Interviewer: The target is the exosome complex component Rrp4 from Candidatus Heimdallarchaeota archaeon LC_3.

Target sequence: MSINFQKNQLVLPGDKLASGNYRPGQGVYREKTNEGTTFYSAFIGLASIRGNVISITPLQGSYVPLEGDVVIGVITSVGSRSWMVDINSPYPAILALNNVVDRNEGSGASDLNRFLQFGDLVLAKIISYDRTRDPSLTLHQRGLKKLVSGRIIEVSPVKIPRIIGKQGSMISLIKDMTKSQIYVGQNGRVLINAPDFETEKFIIEILEKIQQEAHISGLTDRIKELISEKLEKKITT

Starting nanobody, numbered sequentially: QVQLQESGGGLVQAGGSLRLSCAASGNFSYFPNMGWYRQAPGKEREFVAAIVPDGSTQYADSVKGRFTISRDNAKNTVYLQMNSLKPEDTAVYYCASRNSDYWGQGTQVTVSS

This is the structural model for those sequences.
């Protein structure tokens, strides 16, 4: 049994990850031979192990869609009854008109540009994804909508859970203390609407720190302290 | 500070070509919807072209077939290749990210007859 990577090491498609009695997780495939079982990466991404399960977290915008995920998408095509949406995945997503407007409002609509145009951003939920079709999206849930303003950045999707925090604790802390609107897509897209440029820059620095320290306990307290210190300096100067 | 900086403008004869560049500076890591706009003297600013992350593009009717927008994500740069230029294309050209409301300072394009 051997592990051929350090935790969170960048790996490429076809890289050998391990040999022996392991289980393949996301992004990992295995090859059995007379000499034993060997595990390889299917993606460019970060290799990790939990127990005996080896997984690859895709890097550089290769989000793997999951039903129930909330994502930030970009409208790439306006059709007659639906939009094509880039969700930072190799596969486009579909947003049907009926999942954007109420049944009464959408009946007979002939120009979907009234609602969403090329390049528009949406905060949307993946409502169905099976192996036979592109993911389906909806805006029909509280908080889902067209995103009209703010600075968008991309972070690693693997770090999104730490940015959100348990029951939203981390992101709520940041939003409340900085008096900002922040929309977080589980596909790694984050939209920041801060009251001024200095605050926007500080939020980006916070998000970078969370990504760098995601594996270290006590992160929420350290972030809270960092924000408190920054706000205190702003007042005294 | 984060800035969008245009370059590549200038004086060109009708029928000529220019290539505009728009580079983002600062700590931005991502521009999902980039576009070019232009404003001629005494006129409203108008849309020229846009590009999204999967490479899909949109063009104003007045420039279709003559202008090509492209992006280099590694350099965080967007380009506008302008061919078969006409005097009507004379304007200040602006690069923008639609959702972040950041605009460049603009670059002058002048097409002489």
């Amino acid at each position: 049994m051997s592990i051929n990577f350090q935790k969170n090491q960048l790996v490429l498609p076809g890289d050998k990850l391990a040999s022996g009695n392991y289980r393949p997780g996301q992004g990992v495939y295995r090859e059995k031979t007379n000499e034993g079982t060997t595990f390889y990466s299917a993606f460019i991404g970060l290799a990790s192990i939990r127990g005996n399960v080896i997984s690859i977290t895709p890097l550089q915008g290769s989000y793997v869609p999951l039903e129930g995920d909330v994502v930030i998408g970009v409208i790439t095509s306006v059709g007659s009854r639906s939009w094509m949406v880039d969700i930072n995945s190799p596969y486009p997503a579909i947003l049907a008109l009926n999942n954007v407007v109420d049944r009464n409002e959408g009946s007979g609509a002939s120009d979907l540009n009234r609602f969403l145009q090329f390049g528009d951003l949406v905060l949307a939920k993946i409502i169905s994804y099976d192996r036979t079709r592109d993911p389906s999206l909806t805006l029909h849930q509280r908080g889902l909508k067209k995103l009209v303003s703010g600075r968008i950045i991309e972070v690693s999707p693997v770090k999104i859970p730490r940015i959100i925090g348990k029951q939203g604790s981390m992101i709520s802390l940041i939003k409340d203390m900085t008096k900002s609107q922040i929309y977080v897509g589980q596909n790694g897209r984050v939209l920041i609407n801060a009251p001024d440029f200095e605050t926007e820059k500080f939020i980006i620095e916070i998000l970078e720190k969370i990504q760098q320290e995601a594996h270290i306990s006590g992160l929420t307290d350290r972030i809270k302290e960092l924000i408190s210190e920054k706000l205190e300096k702003k007042i005294t100067t | 500070q984060v800035q969008l900086q245009e370059s590549g403008g200038g004086l060109v004869q009708a029928g000529g070509s220019l290539r505009l560049s728009c580079a983002a500076s600062g700590n931005f890591s991502y521009f999902p919807n980039m576009g070019w706009y232009r404003q001629a003297p005494g006129k409203e600013r108008e849309f020229v072209a846009a590009i999204v992350p999967d490479g899909s593009t949109q063009y104003a009717d007045s420039v279709k077939g003559r202008f090509t927008i492209s992006r280099d994500n590694a350099k965080n740069t967007v380009y506008l290749q302008m061919n078969s230029l006409k005097p009507e294309d004379t304007a200040v050209y602006y690069c923008a990210s639609r959702n972040s409301d950041y605009w460049g300072q603009g670059t002058q394009v002048t097409v002489s007859s």

Designer: Every structure and change in binding here is computed, not measured.

Interviewer: What happens with arginine in place of the binder's Ser56 and phenylalanine in place of Tyr102?

Designer: The pair is predicted to weaken binding greatly. Ser56, in CDR2, lies against the target's Phe118, while Tyr102, in CDR3, touches its Arg151 and hydrogen-bonds to Glu200. Phenylalanine lacks the hydroxyl for that bond, but the variant has no reliable pose, so the cause is uncertain.

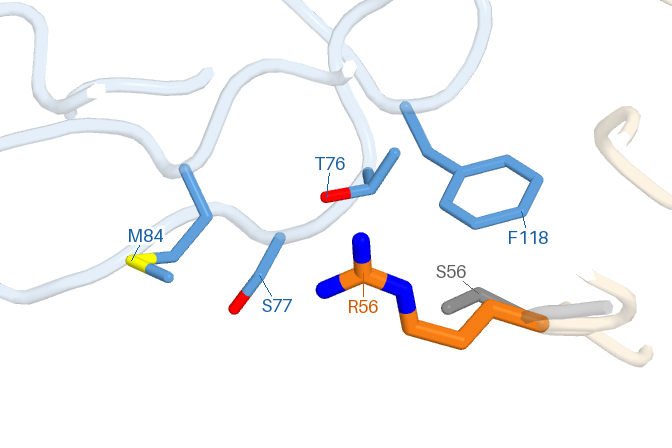
Arginine in place of Ser56, overlaid on the earlier pose near Thr76 and Phe118, with old side chains gray, new ones orange and target residues blue. These views use one predicted model apiece and draw its polar contacts as dashes; the text follows the consensus of the predictions, so the two can differ.

Interviewer: And valine in place of Ser100, in CDR3?

Designer: That is predicted to be damaging. Serine only grazes the target's Gly150 and Arg151, and the variant cannot be placed confidently, so contacts don't explain it. The start remains the working design.

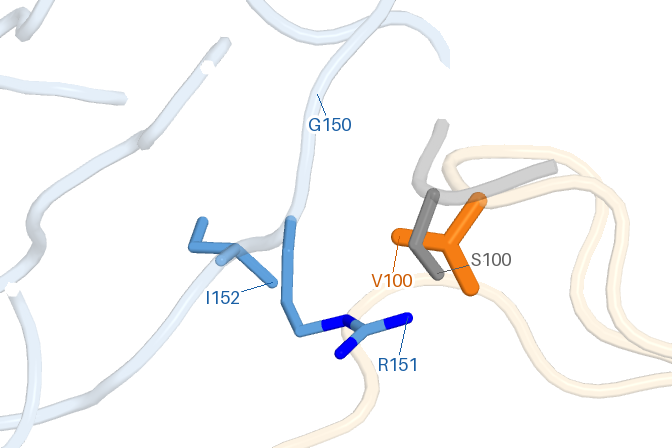
Valine in place of Ser100, near the target's Gly150, Arg151 and Ile152.

Interviewer: In CDR1, what about aspartate in place of Asn27 and serine in place of Tyr30?

Designer: Binding is predicted to weaken sharply. Asn27 hardly reaches the target, whereas Tyr30 covers its Ile152, Ile153 and Glu154 and hydrogen-bonds to Arg189. Losing the ring is a plausible cause, though this paired change gives no dependable pose.

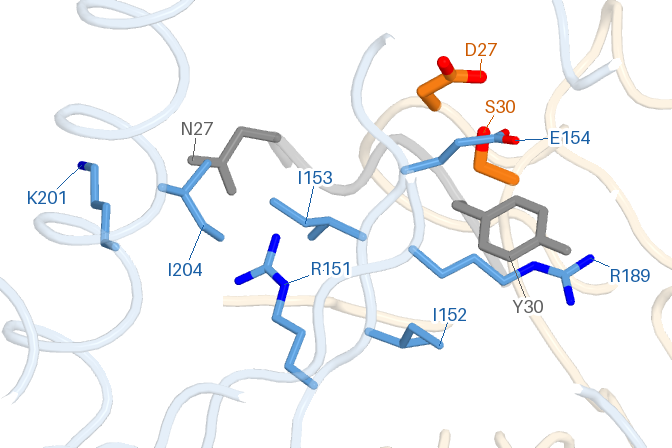
Aspartate in place of Asn27 and serine in place of Tyr30, overlaid on the earlier pose near the target's Arg151 to Glu154 and Arg189.

Interviewer: What about phenylalanine in place of Tyr30, alone?

Designer: It is predicted to strengthen binding, and enters the working design. The ring still covers the target's Ile152 to Glu154, and now rests against Arg189 without the hydrogen bond. The binder's Pro32 also gains contact with the target's Leu121. This partly hydrophobic patch seems to suit a ring with no hydroxyl.

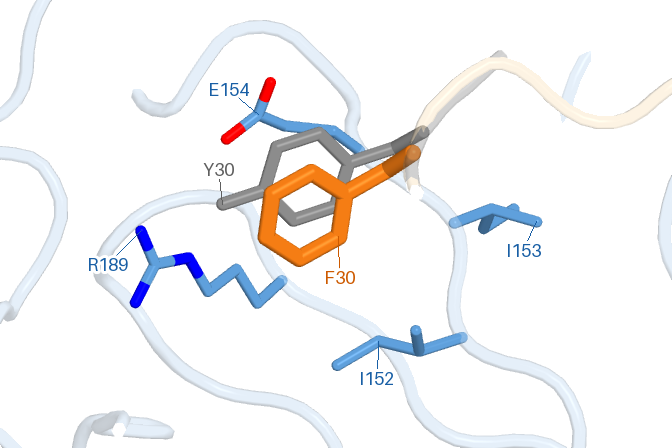
Phenylalanine in place of Tyr30, beside the target's Ile152, Ile153, Glu154 and Arg189.

Interviewer: Next, asparagine in place of Asp54 in CDR2, with lysine in place of Arg98 in CDR3?

Designer: Together they are predicted to be advantageous, and both are kept. The contacts say little about why. Position 54 still touches the target's Thr76, Lys98 only brushes Gln117, and the binder's Asn33 loses its hydrogen bond to the target's Gly119 backbone. Removing a negative charge near the target's Asp86 might help.

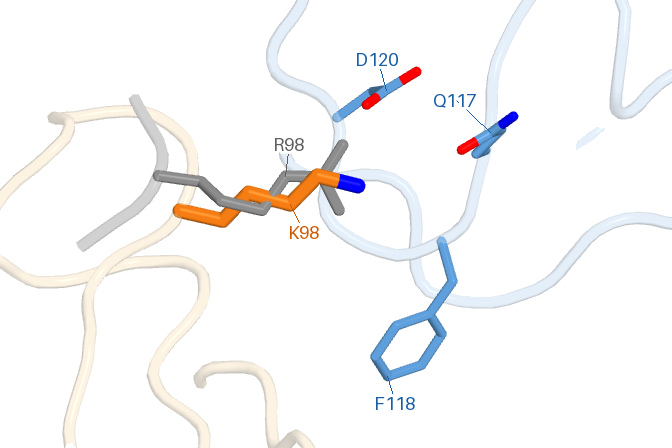
Lysine in place of Arg98, near the target's Gln117, Phe118 and Asp120.

Interviewer: How about tyrosine in place of Phe28 in CDR1, and tryptophan in place of Ser100?

Designer: This variant is predicted to weaken binding and is set aside. Tryptophan spreads across the target's Leu121, Val148 to Gly150, Ile152 and Leu191, where serine made little contact. But Tyr28 moves to Arg151 and Ile204, giving up phenylalanine's contacts with Ile153 and Glu208 and its backbone hydrogen bond with Glu154. The added surface may not repay that rearrangement.

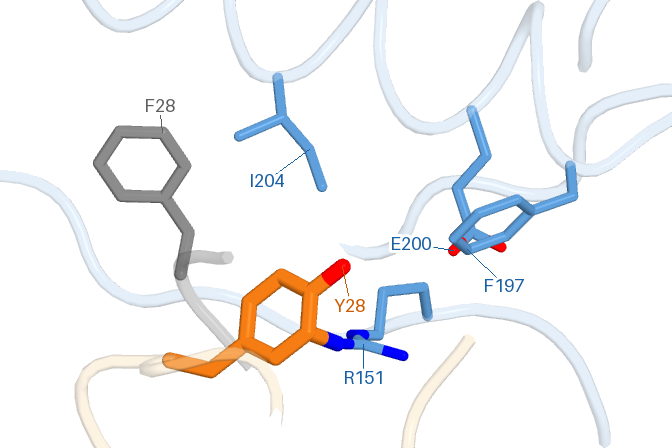
Tyrosine in place of Phe28, near the target's Arg151 and Ile204, with the old binder overlaid on the new pose.

Interviewer: And leucine in place of Pro32, serine in place of Pro53 and lysine in place of Gln58?

Designer: The trio is predicted to be advantageous and joins the working design. In CDR1, Leu32 keeps proline's hydrophobic contacts with the target's Val74, Leu121 and Ile152, and adds Arg189. In CDR2, Ser53 trades contact with Val74 for a hydrogen bond to Asp86, while Lys58 stays against Phe118. The binder's Asn33 regains its bond to Gly119, although Phe28 and Phe30 lose some contacts. No single edit can take the credit.

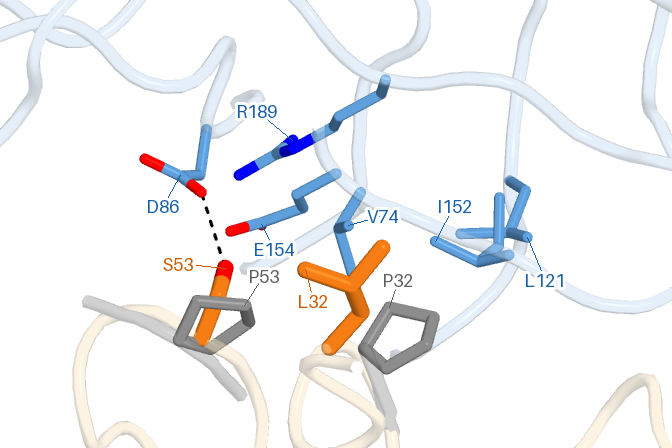
Leucine in place of Pro32 and serine in place of Pro53, near the target's Val74, Asp86, Leu121, Ile152 and Arg189.

Interviewer: What comes of leucine in place of both Phe28 and Asn33, in CDR1?

Designer: The change is predicted to be damaging, so neither stays. Leu28 keeps contact with the target's Ile204 and adds a backbone hydrogen bond to Arg151. Leu33 still touches Gly119 but cannot hydrogen-bond through its side chain. CDR2 contacts also reshuffle, leaving no clear culprit.

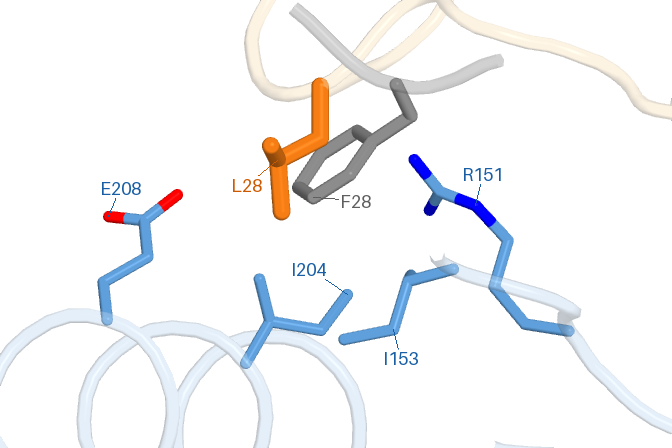
Leucine in place of Phe28, near the target's Arg151, Ile204 and Glu208.

Interviewer: What about valine in place of Asn33 and glutamate in place of Ser100?

Designer: These are predicted to strengthen binding, and both carry forward. Val33 touches the target's Gly119 without asparagine's hydrogen bond, so that bond appears dispensable. Where serine had no lasting contact, Glu100 lies along the target's Arg151 and hydrogen-bonds to the Ile152 backbone. An acid plausibly suits that positive neighbor, though the edits' shares cannot be separated.

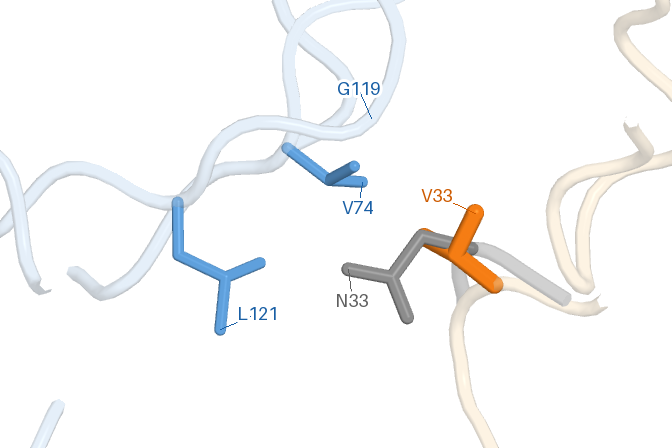
Valine in place of Asn33, near the target's Val74, Gly119 and Leu121.

Interviewer: And serine in place of Phe28, with asparagine in place of Lys58?

Designer: They are predicted to be tolerated, with binding about the same, and the working design stands. Ser28 hydrogen-bonds to the target's Arg151 but gives up the ring's contacts with Ile204 and Glu208. Asn58 touches Phe118 as lysine did. Neither the ring nor that charge seems essential.

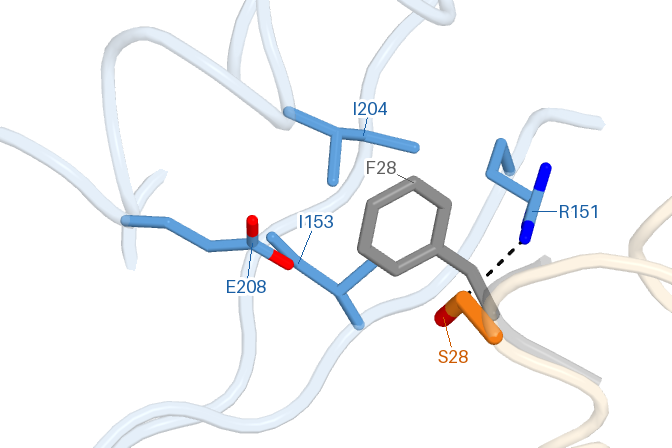
Serine in place of Phe28, near the target's Arg151, Ile204 and Glu208.

Interviewer: How does leucine in place of Phe28 fare with lysine in place of Asn99?

Designer: Binding is predicted to weaken, and both are dropped. Leu28 stays on the target's Ile204, exchanging Glu208 for Phe197. In CDR3, Asn99 touched the target's Leu121 and made a backbone hydrogen bond with Gly150. Lys99 instead takes over the salt bridge to Asp120 that the binder's Lys98 has formed by this stage, and Glu100 loses its bond to Ile152. Competition between the lysines may unsettle the loop.

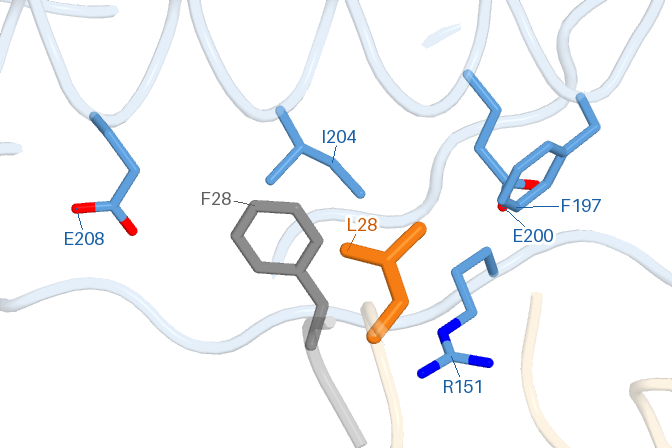
Leucine in place of Phe28, near the target's Arg151, Phe197, Ile204 and Glu208.

Interviewer: What about tryptophan in place of Leu32, valine in place of Ala50 and lysine in place of Tyr102?

Designer: That combination is predicted to be severely damaging. Trp32 keeps contact with the target's Ile152 and Arg189, adds Glu154 and hydrogen-bonds to the Ile152 backbone. Meanwhile the binder's Phe30 loses Glu154 and Glu100 loses its own Ile152 bond, suggesting the big ring displaces them. Val50, in CDR2, touches Phe118 as alanine did, and Lys102 loses tyrosine's by now faint contacts.

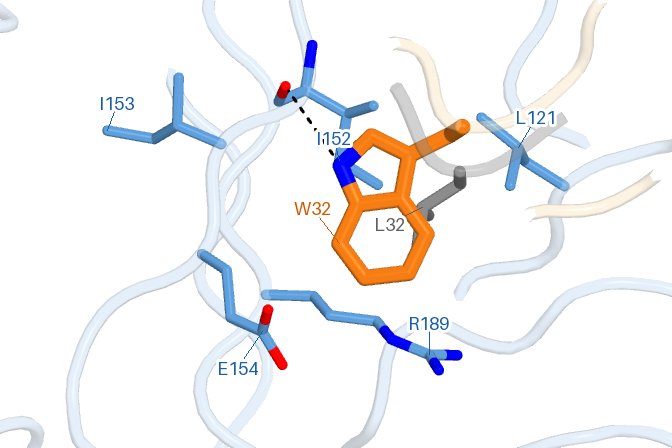
Tryptophan in place of Leu32, near the target's Ile152, Glu154 and Arg189.

Interviewer: And tryptophan in place of Leu32, arginine in place of Asn54 and glutamate in place of Lys98?

Designer: Here binding is predicted to weaken greatly, and the pose shifts. Trp32 exchanges the target's Arg189 for Val74. Arg54 turns asparagine's hydrogen bond with Asp86 into a salt bridge, but brings its positive charge close to Arg189. Glu98 loses lysine's contact with Gly119 and salt bridge to Asp120, which would be expected to repel it. Any of these could contribute.

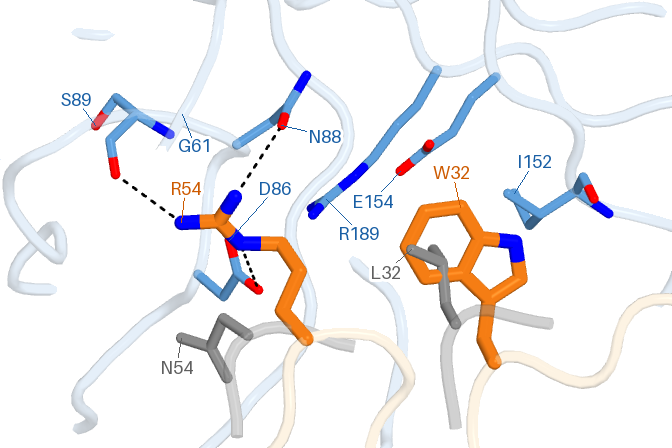
Tryptophan in place of Leu32 and arginine in place of Asn54, near the target's Asp86, Ile152 and Arg189.

Interviewer: What happens with isoleucine in place of Phe30 and valine in place of Leu32?

Designer: The pair is predicted to be highly damaging. Ile30 loses the target's Glu154 and only skims Ile152. Val32 keeps Ile152 and touches Val74, but no longer reaches Arg189. The binder's Phe28 also loses its backbone bond to Arg151. These smaller, branched side chains probably fill the patch poorly.

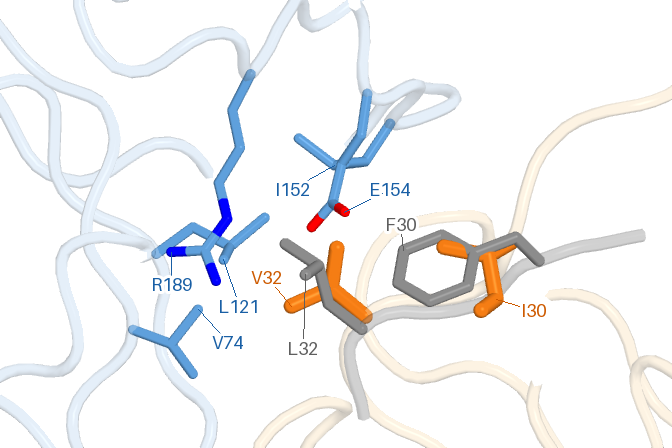
Isoleucine in place of Phe30 and valine in place of Leu32, near the target's Val74, Ile152, Glu154 and Arg189.

Interviewer: And leucine in place of Phe30, phenylalanine in place of Ser53 and proline in place of Asn54?

Designer: They are predicted to weaken binding considerably. Leu30 loses the target's Glu154 and finds no stable partner. Phe53 scarcely meets the target, much like the serine before it, and Pro54 cannot donate asparagine's hydrogen bond to Asp86. The losses at both 30 and 54 may matter.

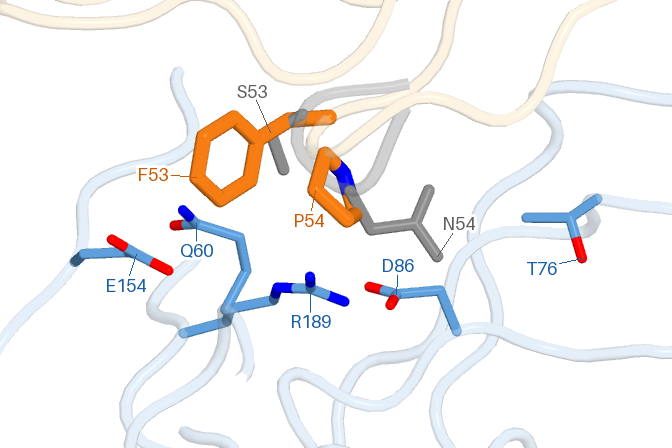
Phenylalanine in place of Ser53 and proline in place of Asn54, near the target's Thr76, Asp86 and Glu154.

Interviewer: What about methionine in place of Lys98 and leucine in place of Glu100?

Designer: This is predicted to be very damaging. Neither side chain keeps a lasting contact. The salt bridge to the target's Asp120 and the hydrogen bond to Ile152 disappear, as does the bond between the binder's Asn99 and the target's Gly150. CDR3 appears to depend on these polar anchors.

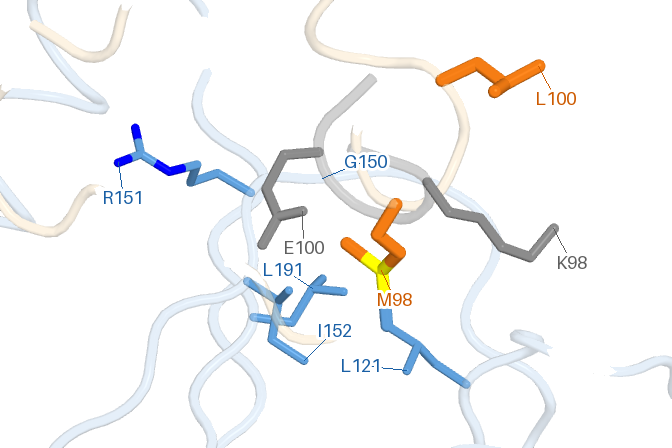
Methionine in place of Lys98 and leucine in place of Glu100, near the target's Gly150, Arg151 and Ile152, with the old binder overlaid on the new pose.

Interviewer: Which design comes out best overall?

Designer: The working design, carrying Phe30, Leu32, Val33, Ser53, Asn54, Lys58, Lys98 and Glu100. It is predicted to bind far more strongly than the start, with a confidently modelled interface.

Its sequence: QVQLQESGGGLVQAGGSLRLSCAASGNFSFFLVMGWYRQAPGKEREFVAAIVSNGSTKYADSVKGRFTISRDNAKNTVYLQMNSLKPEDTAVYYCASKNEDYWGQGTQVTVSS

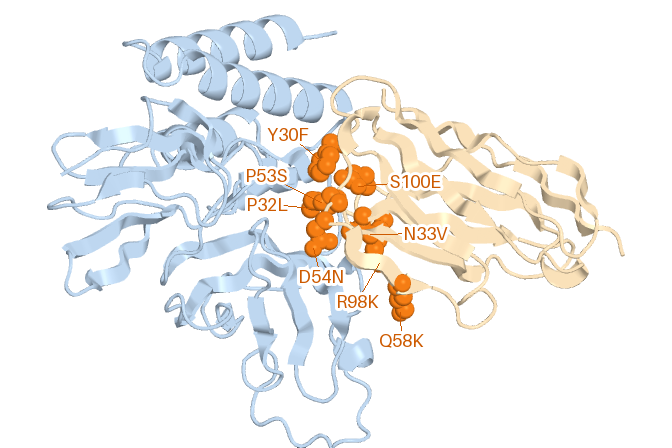
The final complex, with the target pale blue, the binder pale orange and side chains that differ from the start as orange spheres.

Interviewer: So what does this target want from a binder?

Designer: In CDR1, the predictions favor phenylalanine at 30 against the target's Glu154, leucine at 32 against Ile152 and Arg189, and valine at 33 beside Gly119. In CDR2, they favor Val52 against the target's Val74, Thr76 and Phe118, and a neutral hydrogen-bond donor at 54 facing Asp86. In CDR3, they favor lysine at 98 for the target's Asp120, asparagine at 99 by Leu121 and Gly150, and glutamate at 100 for Arg151 and the Ile152 backbone. Positions 28 and 58 seem to allow small polar residues.

They disfavor variants that remove the ring at 30, put tryptophan or valine at 32, remove or reverse the charge at 98, add a lysine at 99, or make 100 hydrophobic. Most of these edits came with others, so the preferences for individual positions remain inferences.